# Fitting a nanobody to methionine–tRNA ligase

A methionine sits in the middle of this site, its greasy side chain sharing a stretch of β-strands with acidic and polar neighbors. The target is methionine–tRNA ligase from Bacteria candidate phyla, possibly just one domain of it, and the binder is a 114-residue nanobody.

Target sequence: MKPLITYDDFAKLDIRVGTVINCEEKEGSEKLLRLTVDFGEHGMRNILSGIKKWYKPSDLIGKQFVFVFNLAPRKMMGEESEGMILAAEGKKPQPLKPKSKVPPGAPIL

Starting nanobody: QVQLVESGGGLVQAEGSLRLSCLVSGDTSSLLVIGWYRQAPGKQREFVARIYKDGSIAYADSVRGRFTISKDNSKKTLYLQMGSLQPEDTAVYYCRLFAKGSYWGQGTQVTVSS

Backbone model:
């Protein structure tokens, strides 16, 4: 179990809802999908996620998920990823979704 | 296989104006969105404005009403008309295109003095 944190520690995270407007399989990868994600007034992001084994692009396009927005960009197979999709861990990862549609870029509190 | 080249940056006094250009070359057949981002010293790159494939436009709140994004398809050029410039607009401005993945230009420096 992870140690306790303060509210100020939690408040450092910028977590937002994004709308996946495009999704493609990463060339030469068994694991990565490329998500083109709309965060409204905060712009678009290119985000890579290792969920290809369980999800096809058509499962994700047009849908909203929860992302960490202020994660430092990371290179994954030579391509920069500008955030991270949040998912419940398990046999099949379950990307988190808002209960109903919200404006792209909506913050998570 | 897409190249983006920004130009038009420079030094300008507060309340001044600049027009940035971004020349697009290469295969844009799968274009989804093209737009402008900027990065001020010590800050992360942030969204400024974009044009979607269908022609719709969006702006960041910080520039709405002061900046105008446009494009000229015959010249393959994206523009950013910046008005009422303030020192906080000082940044490197980048053109960005989303297609299969995304492409960045090299950036053009805009410096707004008081």
């Amino acid at each position: 179990m992870k140690p306790l944190i303060t509210y100020d520690d939690f408040a450092k995270l910028d977590i937002r809802v994004g709308t996946v407007i495009n999704c493609e399989e990463k060339e030469g990868s068994e694991k990565l999908l490329r998500l083109t994600v709309d965060f409204g007034e905060h712009g678009m992001r290119n985000i890579l996620s290792g969920i290809k084994k369980w999800y096809k692009p058509s499962d994700l396009i047009g849908k909203q998920f929860v992302f960490v927005f202020n994660l430092a960009p990371r290179k994954m197979m030579g391509e920069e990823s500008e955030g991270m999709i949040l998912a419940a861990e398990g046999k099949k990862p379950q990307p988190l979704k808002p209960k109903s549609k919200v404006p792209p870029g909506a913050p998570i509190l | 296989q897409v190249q983006l080249v920004e130009s038009g940056g420079g030094l300008v006094q507060a309340e001044g104006s600049l027009r940035l250009s971004c020349l697009v070359s290469g295969d844009t057949s799968s274009l989804l969105v093209i737009g402008w981002y900027r990065q001020a010293p010590g800050k992360q790159r942030e969204f400024v404005a974009r044009i979607y494939k269908d022609g719709s436009i969006a702006y960041a709140d910080s520039v709405r009403g002061r900046f105008t994004i446009s494009k000229d398809n015959s010249k393959k050029t994206l523009y950013l008309q910046m008005g009422s410039l303030q020192p906080e607009d000082t940044a490197v401005y980048y053109c960005r295109l989303f297609a299969k993945g995304s492409y960045w230009g090299q950036g053009t420096q805009v410096t707004v003095s008081s």

Every structure here, and every gain, loss or tie, comes from computation rather than measurement. Residues are numbered sequentially along each chain, not by an antibody scheme. Each step makes substitutions in the incumbent, the best design so far, and is compared with it.

## 1. What does glycine do at position 102?

S102G removes the side chain of a CDR3 serine that only grazes the target's N46. The modelled interaction gets much weaker, and the nanobody can no longer be placed reliably. So faint a contact hardly explains this, though glycine may loosen the loop.

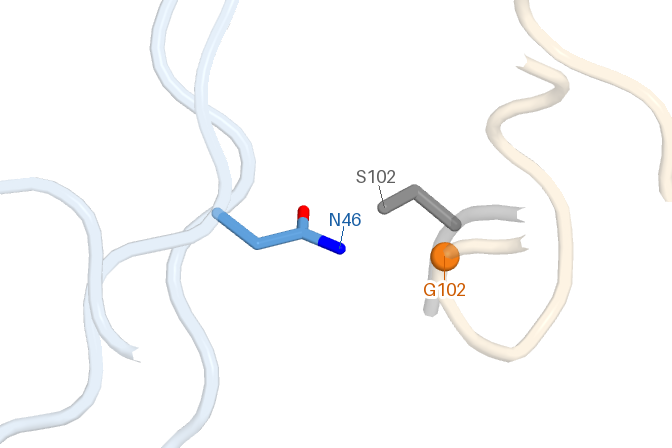
S102G near the target's N46, with the old side chain in gray, the new one in orange and target residues in blue. In every panel, a dashed line is a polar contact in that particular model; the text follows the consensus of the predictions, so the two can differ.

## 2. How does glutamine compare with phenylalanine at 98?

F98Q replaces a CDR3 ring that lies against the target's T36, M44 and R45. It is predicted to be very damaging, and the binding geometry becomes uncertain. A polar amide is probably a poor cover for the methionine.

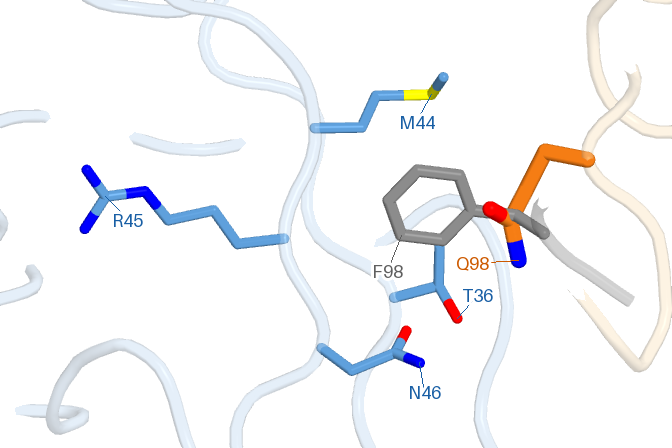
F98Q with the target's T36, M44, R45 and N46.

## 3. What happens with an acid at 32?

The CDR1 leucine changed by L32E rests on the target's N22 and T36. The variant is inferior by the score, with no dependable placement. Glutamate may sacrifice nonpolar contact while bringing negative charge to an already acidic surface.

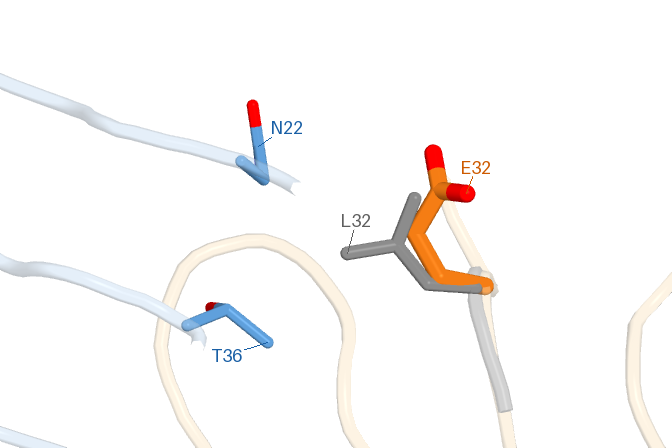
L32E beside the target's N22 and T36.

## 4. How does isoleucine fare at 102?

S102I puts a branched hydrocarbon where the binder's serine brushes the target's N46. The modelled interaction weakens sharply, and no trustworthy arrangement emerges. With glycine also faring badly, the position seems to prefer something small and polar.

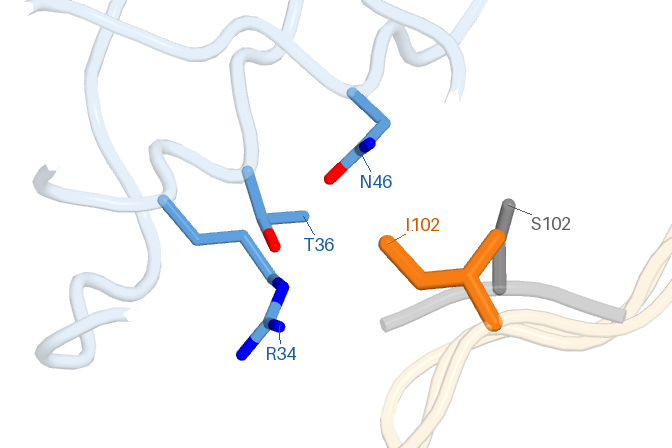
S102I with the target's R34, T36 and N46.

## 5. Does the charge at 100 matter?

K100N trades a CDR3 lysine, which leans on the target's E24, for a neutral amide. It is predicted to be tolerated, with no real gain. Asparagine still reaches E24, suggesting that this contact needs no positive charge. The starting design remains the incumbent.

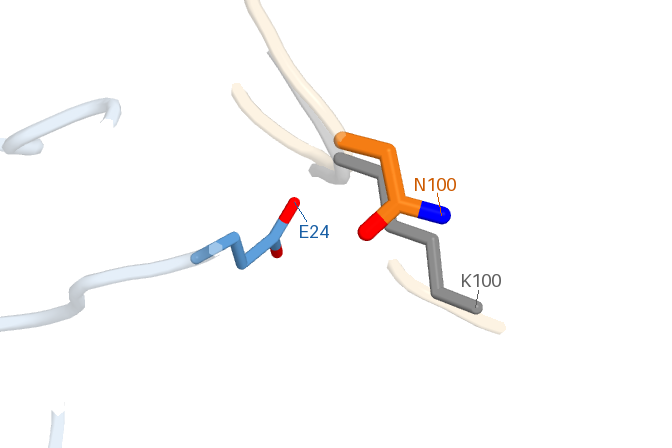
K100N next to the target's E24.

## 6. And asparagine at 98?

F98N puts a short amide in place of the ring spanning the target's T36, M44 and R45. The result is far inferior by the score, and its position on the target is unresolved. As with glutamine, the likely cost is the loss of a broad nonpolar face.

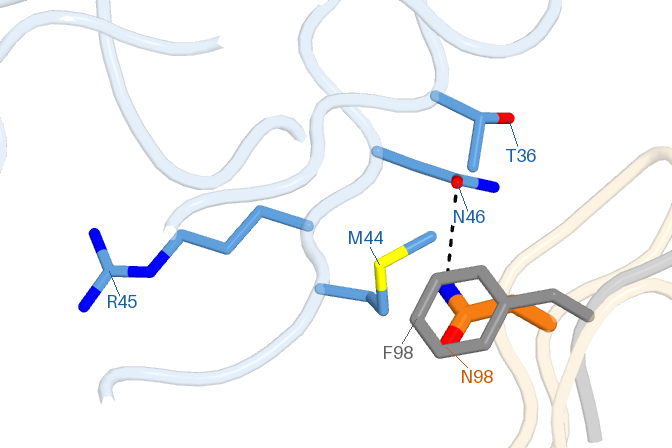
F98N among the target's T36, M44, R45 and N46.

## 7. What do smaller residues at 52, 98 and 100 do?

Y52S removes a CDR2 tyrosine that hydrogen-bonds to the target's D38, F98G removes the ring over M44, and K100N shortens the side chain at E24. Together they are predicted to be very damaging, leaving no credible docking. Losing F98 is a natural suspect, but Y52S is not tested separately.

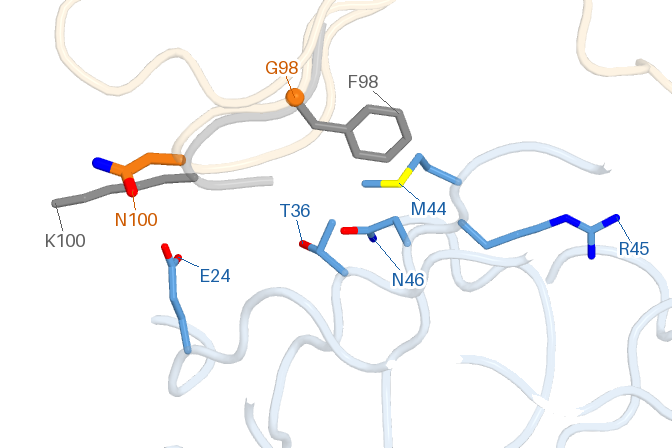
F98G and K100N laid onto the incumbent's pose, with the target's E24, T36, M44, R45 and N46.

## 8. How do changes at 59, 96 and 98 combine?

This step joins Y59Q, R96S and F98L. The binder's Y59, in CDR2, skims the target's E41. R96, in CDR3, forms a salt bridge with E82 and a hydrogen bond to the M44 backbone, while F98 covers M44 and its neighbors.

The modelled interaction gets far weaker, with no settled orientation. Serine cannot form the salt bridge and leucine offers less surface than a ring, so either or both could contribute.

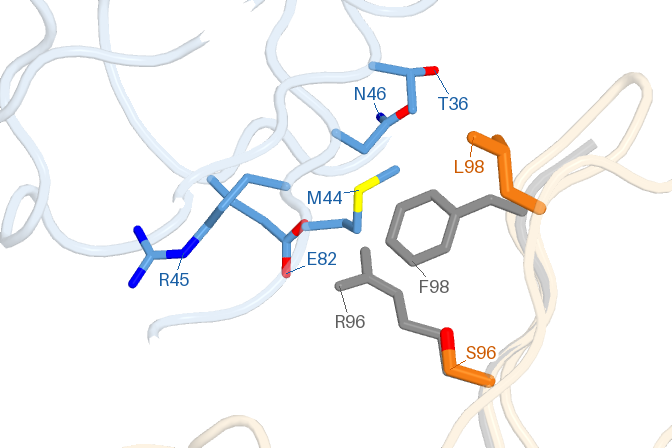
F98L and R96S overlaid on the incumbent's pose, with the target's T36, M44, R45, N46 and E82.

## 9. What about similar-sized residues at 59, 96 and 102?

Y59F and S102T alter light contacts with the target's E41 and N46, while R96M replaces the arginine that holds E82 and the M44 backbone. This combination ranks far below the incumbent and cannot be positioned with confidence. The lost charge may matter, but position 102 is also sensitive, so the cause stays open.

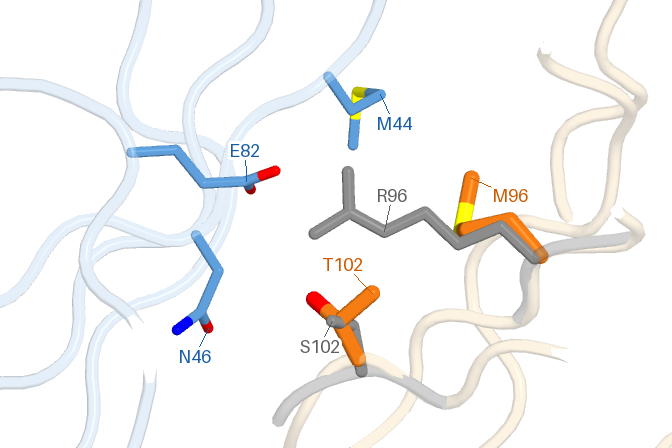
R96M and S102T on the incumbent's pose, with the target's M44, N46 and E82.

## 10. What does a side chain do at 101?

G101L adds bulk to a CDR3 glycine at the fringe of the target's R34, N46 and E79. The modelled interaction stays about level, and the substitution is not kept.

Leucine only skims R34 and N46. The binder's F98 gains contact with N46 and S102 hydrogen-bonds to it, but R96 loses its bond to the M44 backbone. These shifts may cancel out.

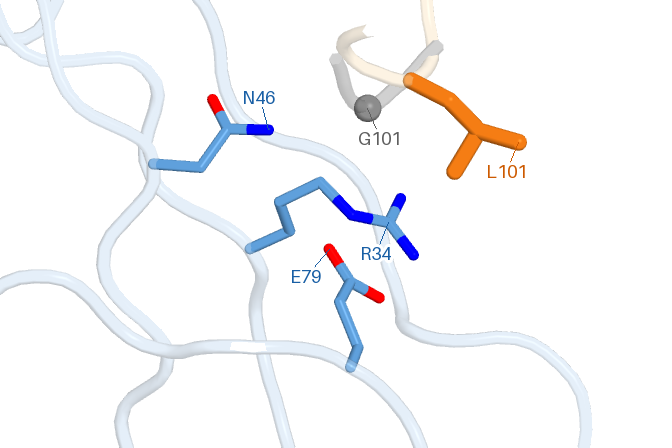
G101L near the target's R34, N46 and E79.

## 11. What is the hydroxyl at 52 worth?

Y52F removes the hydroxyl from the tyrosine that hydrogen-bonds to the target's D38. The modelled interaction gets much stronger, and this variant becomes the incumbent.

The ring now nestles against the target's I21, D38 and M44. The binder's R64 gains a salt bridge with E41 and F98 reaches N46, while R50 loses contact with M44. The hydroxyl appears dispensable, and both the nonpolar contact and the wider rearrangement may contribute to the gain.

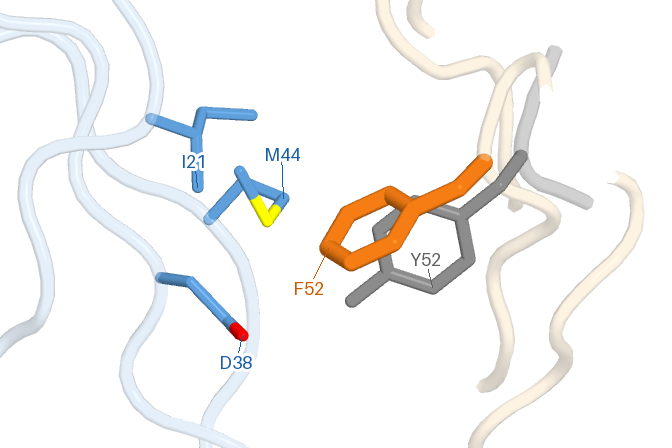
Y52F with the target's I21, D38 and M44.

## 12. What does aspartate do at 56?

S56D changes a CDR2 serine with no lasting target contact. It is predicted to be advantageous and joins Y52F in the incumbent. The aspartate has no steady partner on the target either, so contacts do not explain the gain.

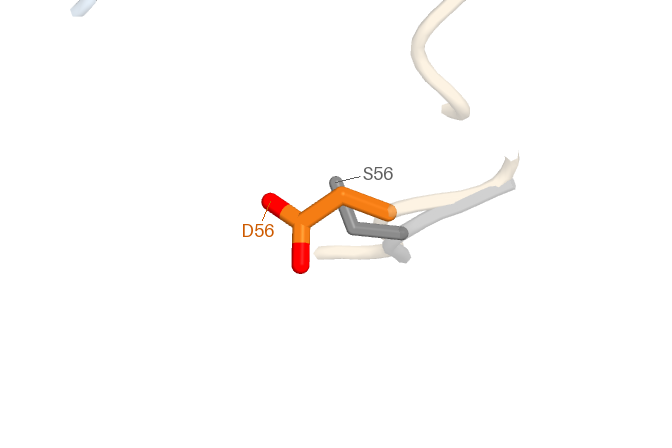
S56D, with no target residue close enough to draw.

## 13. What does serine do at 54?

D54S takes the charge from another CDR2 residue that stays clear of the target. The variant is inferior by the score and is dropped. Serine makes no steady contact either, leaving the loss unexplained, though loop shape could be involved.

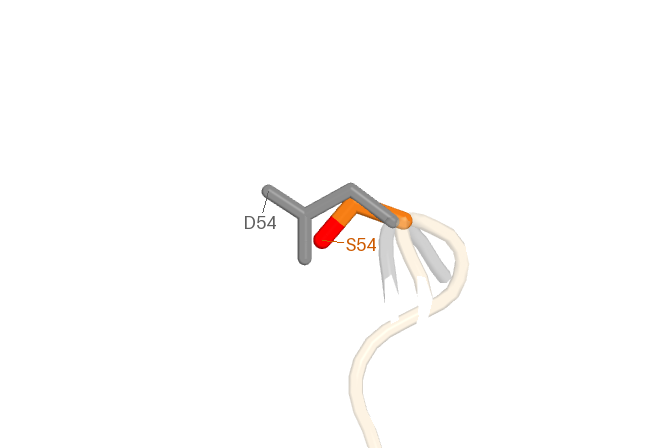
D54S, with no target residue within drawing range.

## 14. How does the site respond to changes at 32, 50 and 96?

L32F enlarges the leucine on the target's N22 and T36. R50N replaces a CDR2 arginine paired with D38, and R96Y replaces the one holding E82 and the M44 backbone. The set is predicted to be very damaging, and the complex has no reliable geometry. Giving up the salt bridges is a plausible cause, though the larger ring could also interfere.

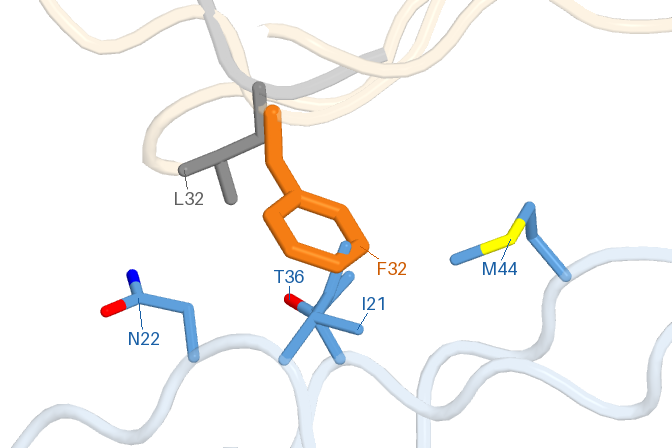
L32F superimposed on the incumbent's pose, with the target's I21, N22, T36 and M44.

## 15. Does the branching at 32 matter?

L32I swaps the leucine touching the target's N22 and T36 for its isomer. The two are about equal by the score, so leucine stays. Isoleucine keeps N22 and exchanges T36 for I21, suggesting that nonpolar character matters more here than exact shape.

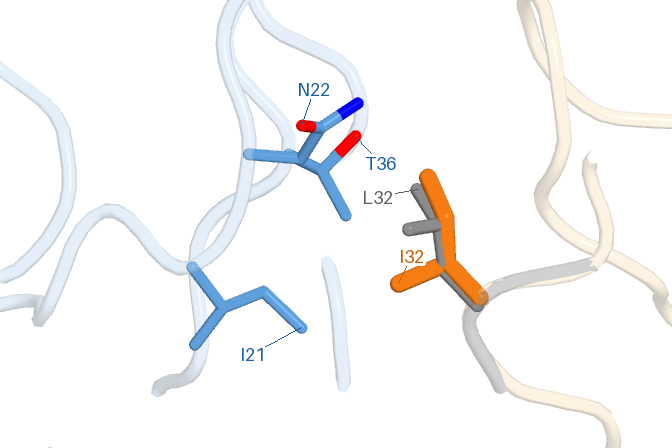
L32I with the target's I21, N22 and T36.

## 16. What follows from a more positive set of loops?

F52K replaces the ring against the target's I21, D38 and M44. D54S removes an acid with no steady contact, and G101R adds arginine at the edge of R34, N46 and E79. The modelled interaction gets stronger, and all three enter the incumbent.

K52 forms a salt bridge with D38, and R101 lies against R34. The binder's K100 gains a backbone hydrogen bond to R34, and S102 bonds to N46 through both backbone and side chain. Meanwhile, L32 loses T36 and R96 loses the M44 backbone.

Positive charge may suit this acidic site, but no single substitution can take the credit. D54S was unfavorable alone and may simply be carried along.

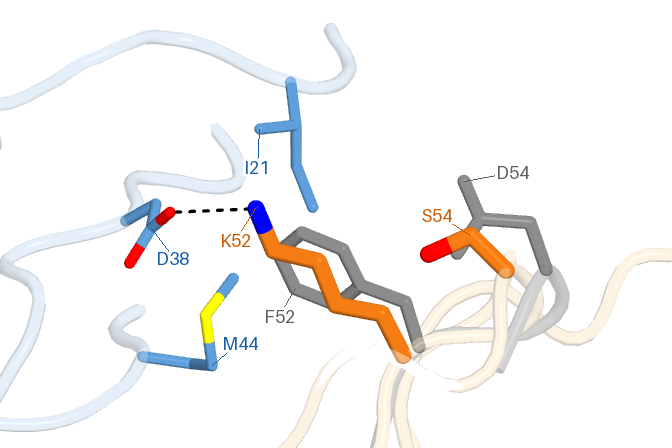
F52K and D54S with the target's I21, D38 and M44.

## 17. What do hydrophobic residues do at 59, 96 and 100?

Y59V shortens the tyrosine near the target's E41, R96F replaces the partner of E82, and K100F replaces the lysine that touches E24 and bonds through its backbone to R34. The variant is far inferior by the score, with no convincing placement. Greasy side chains probably suit these acidic neighbors poorly, though their separate effects are unknown.

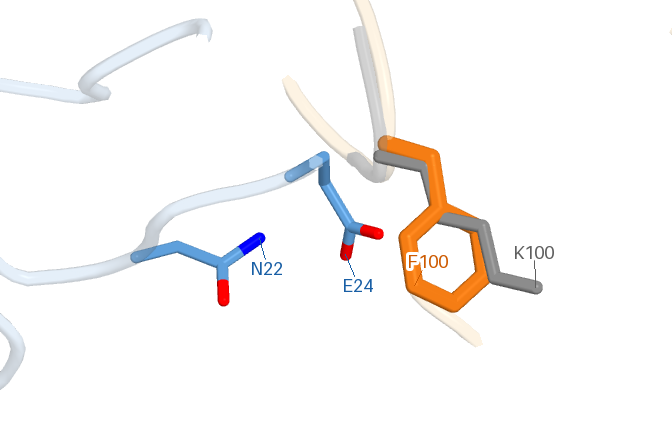
K100F laid onto the incumbent's pose, with the target's N22 and E24.

## What does this target want from a binder?

The best design comes from step 16 and carries Y52K, D54S, S56D and G101R relative to the start. It is far superior to the starting nanobody by the score, and its interface is predicted with confidence.

Final nanobody: QVQLVESGGGLVQAEGSLRLSCLVSGDTSSLLVIGWYRQAPGKQREFVARIKKSGDIAYADSVRGRFTISKDNSKKTLYLQMGSLQPEDTAVYYCRLFAKRSYWGQGTQVTVSS

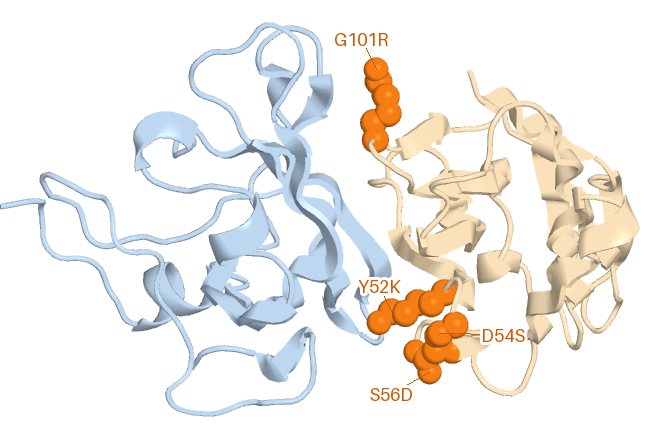
The final complex, with the target in pale blue, the binder in pale orange and side chains that differ from the start as orange spheres.

The predictions favor a nonpolar cover for the target's M44, supplied by the binder's F98 with help from V33. In the framework, Y37 hydrogen-bonds to the M44 backbone and F47 lies along the target's E41, H42 and G43, though V33, Y37 and F47 are never varied.

Around that center, the models favor positive side chains facing acids: the binder's R50 and K52 at D38, R64 at E41, and R96 at E82. Every variant lacking R96 fares badly, but always alongside other substitutions. Position 52 also does well with phenylalanine.

At the edges, the predictions favor serine at 102 beside the target's N46, leucine or isoleucine at 32, and aspartate at 56 for reasons the contacts do not reveal. Position 100 accepts lysine or asparagine, and 101 has room for a larger residue. They argue against amides at 98, an acid at 32, glycine or isoleucine at 102, and combinations that strip away the salt-bridging arginines.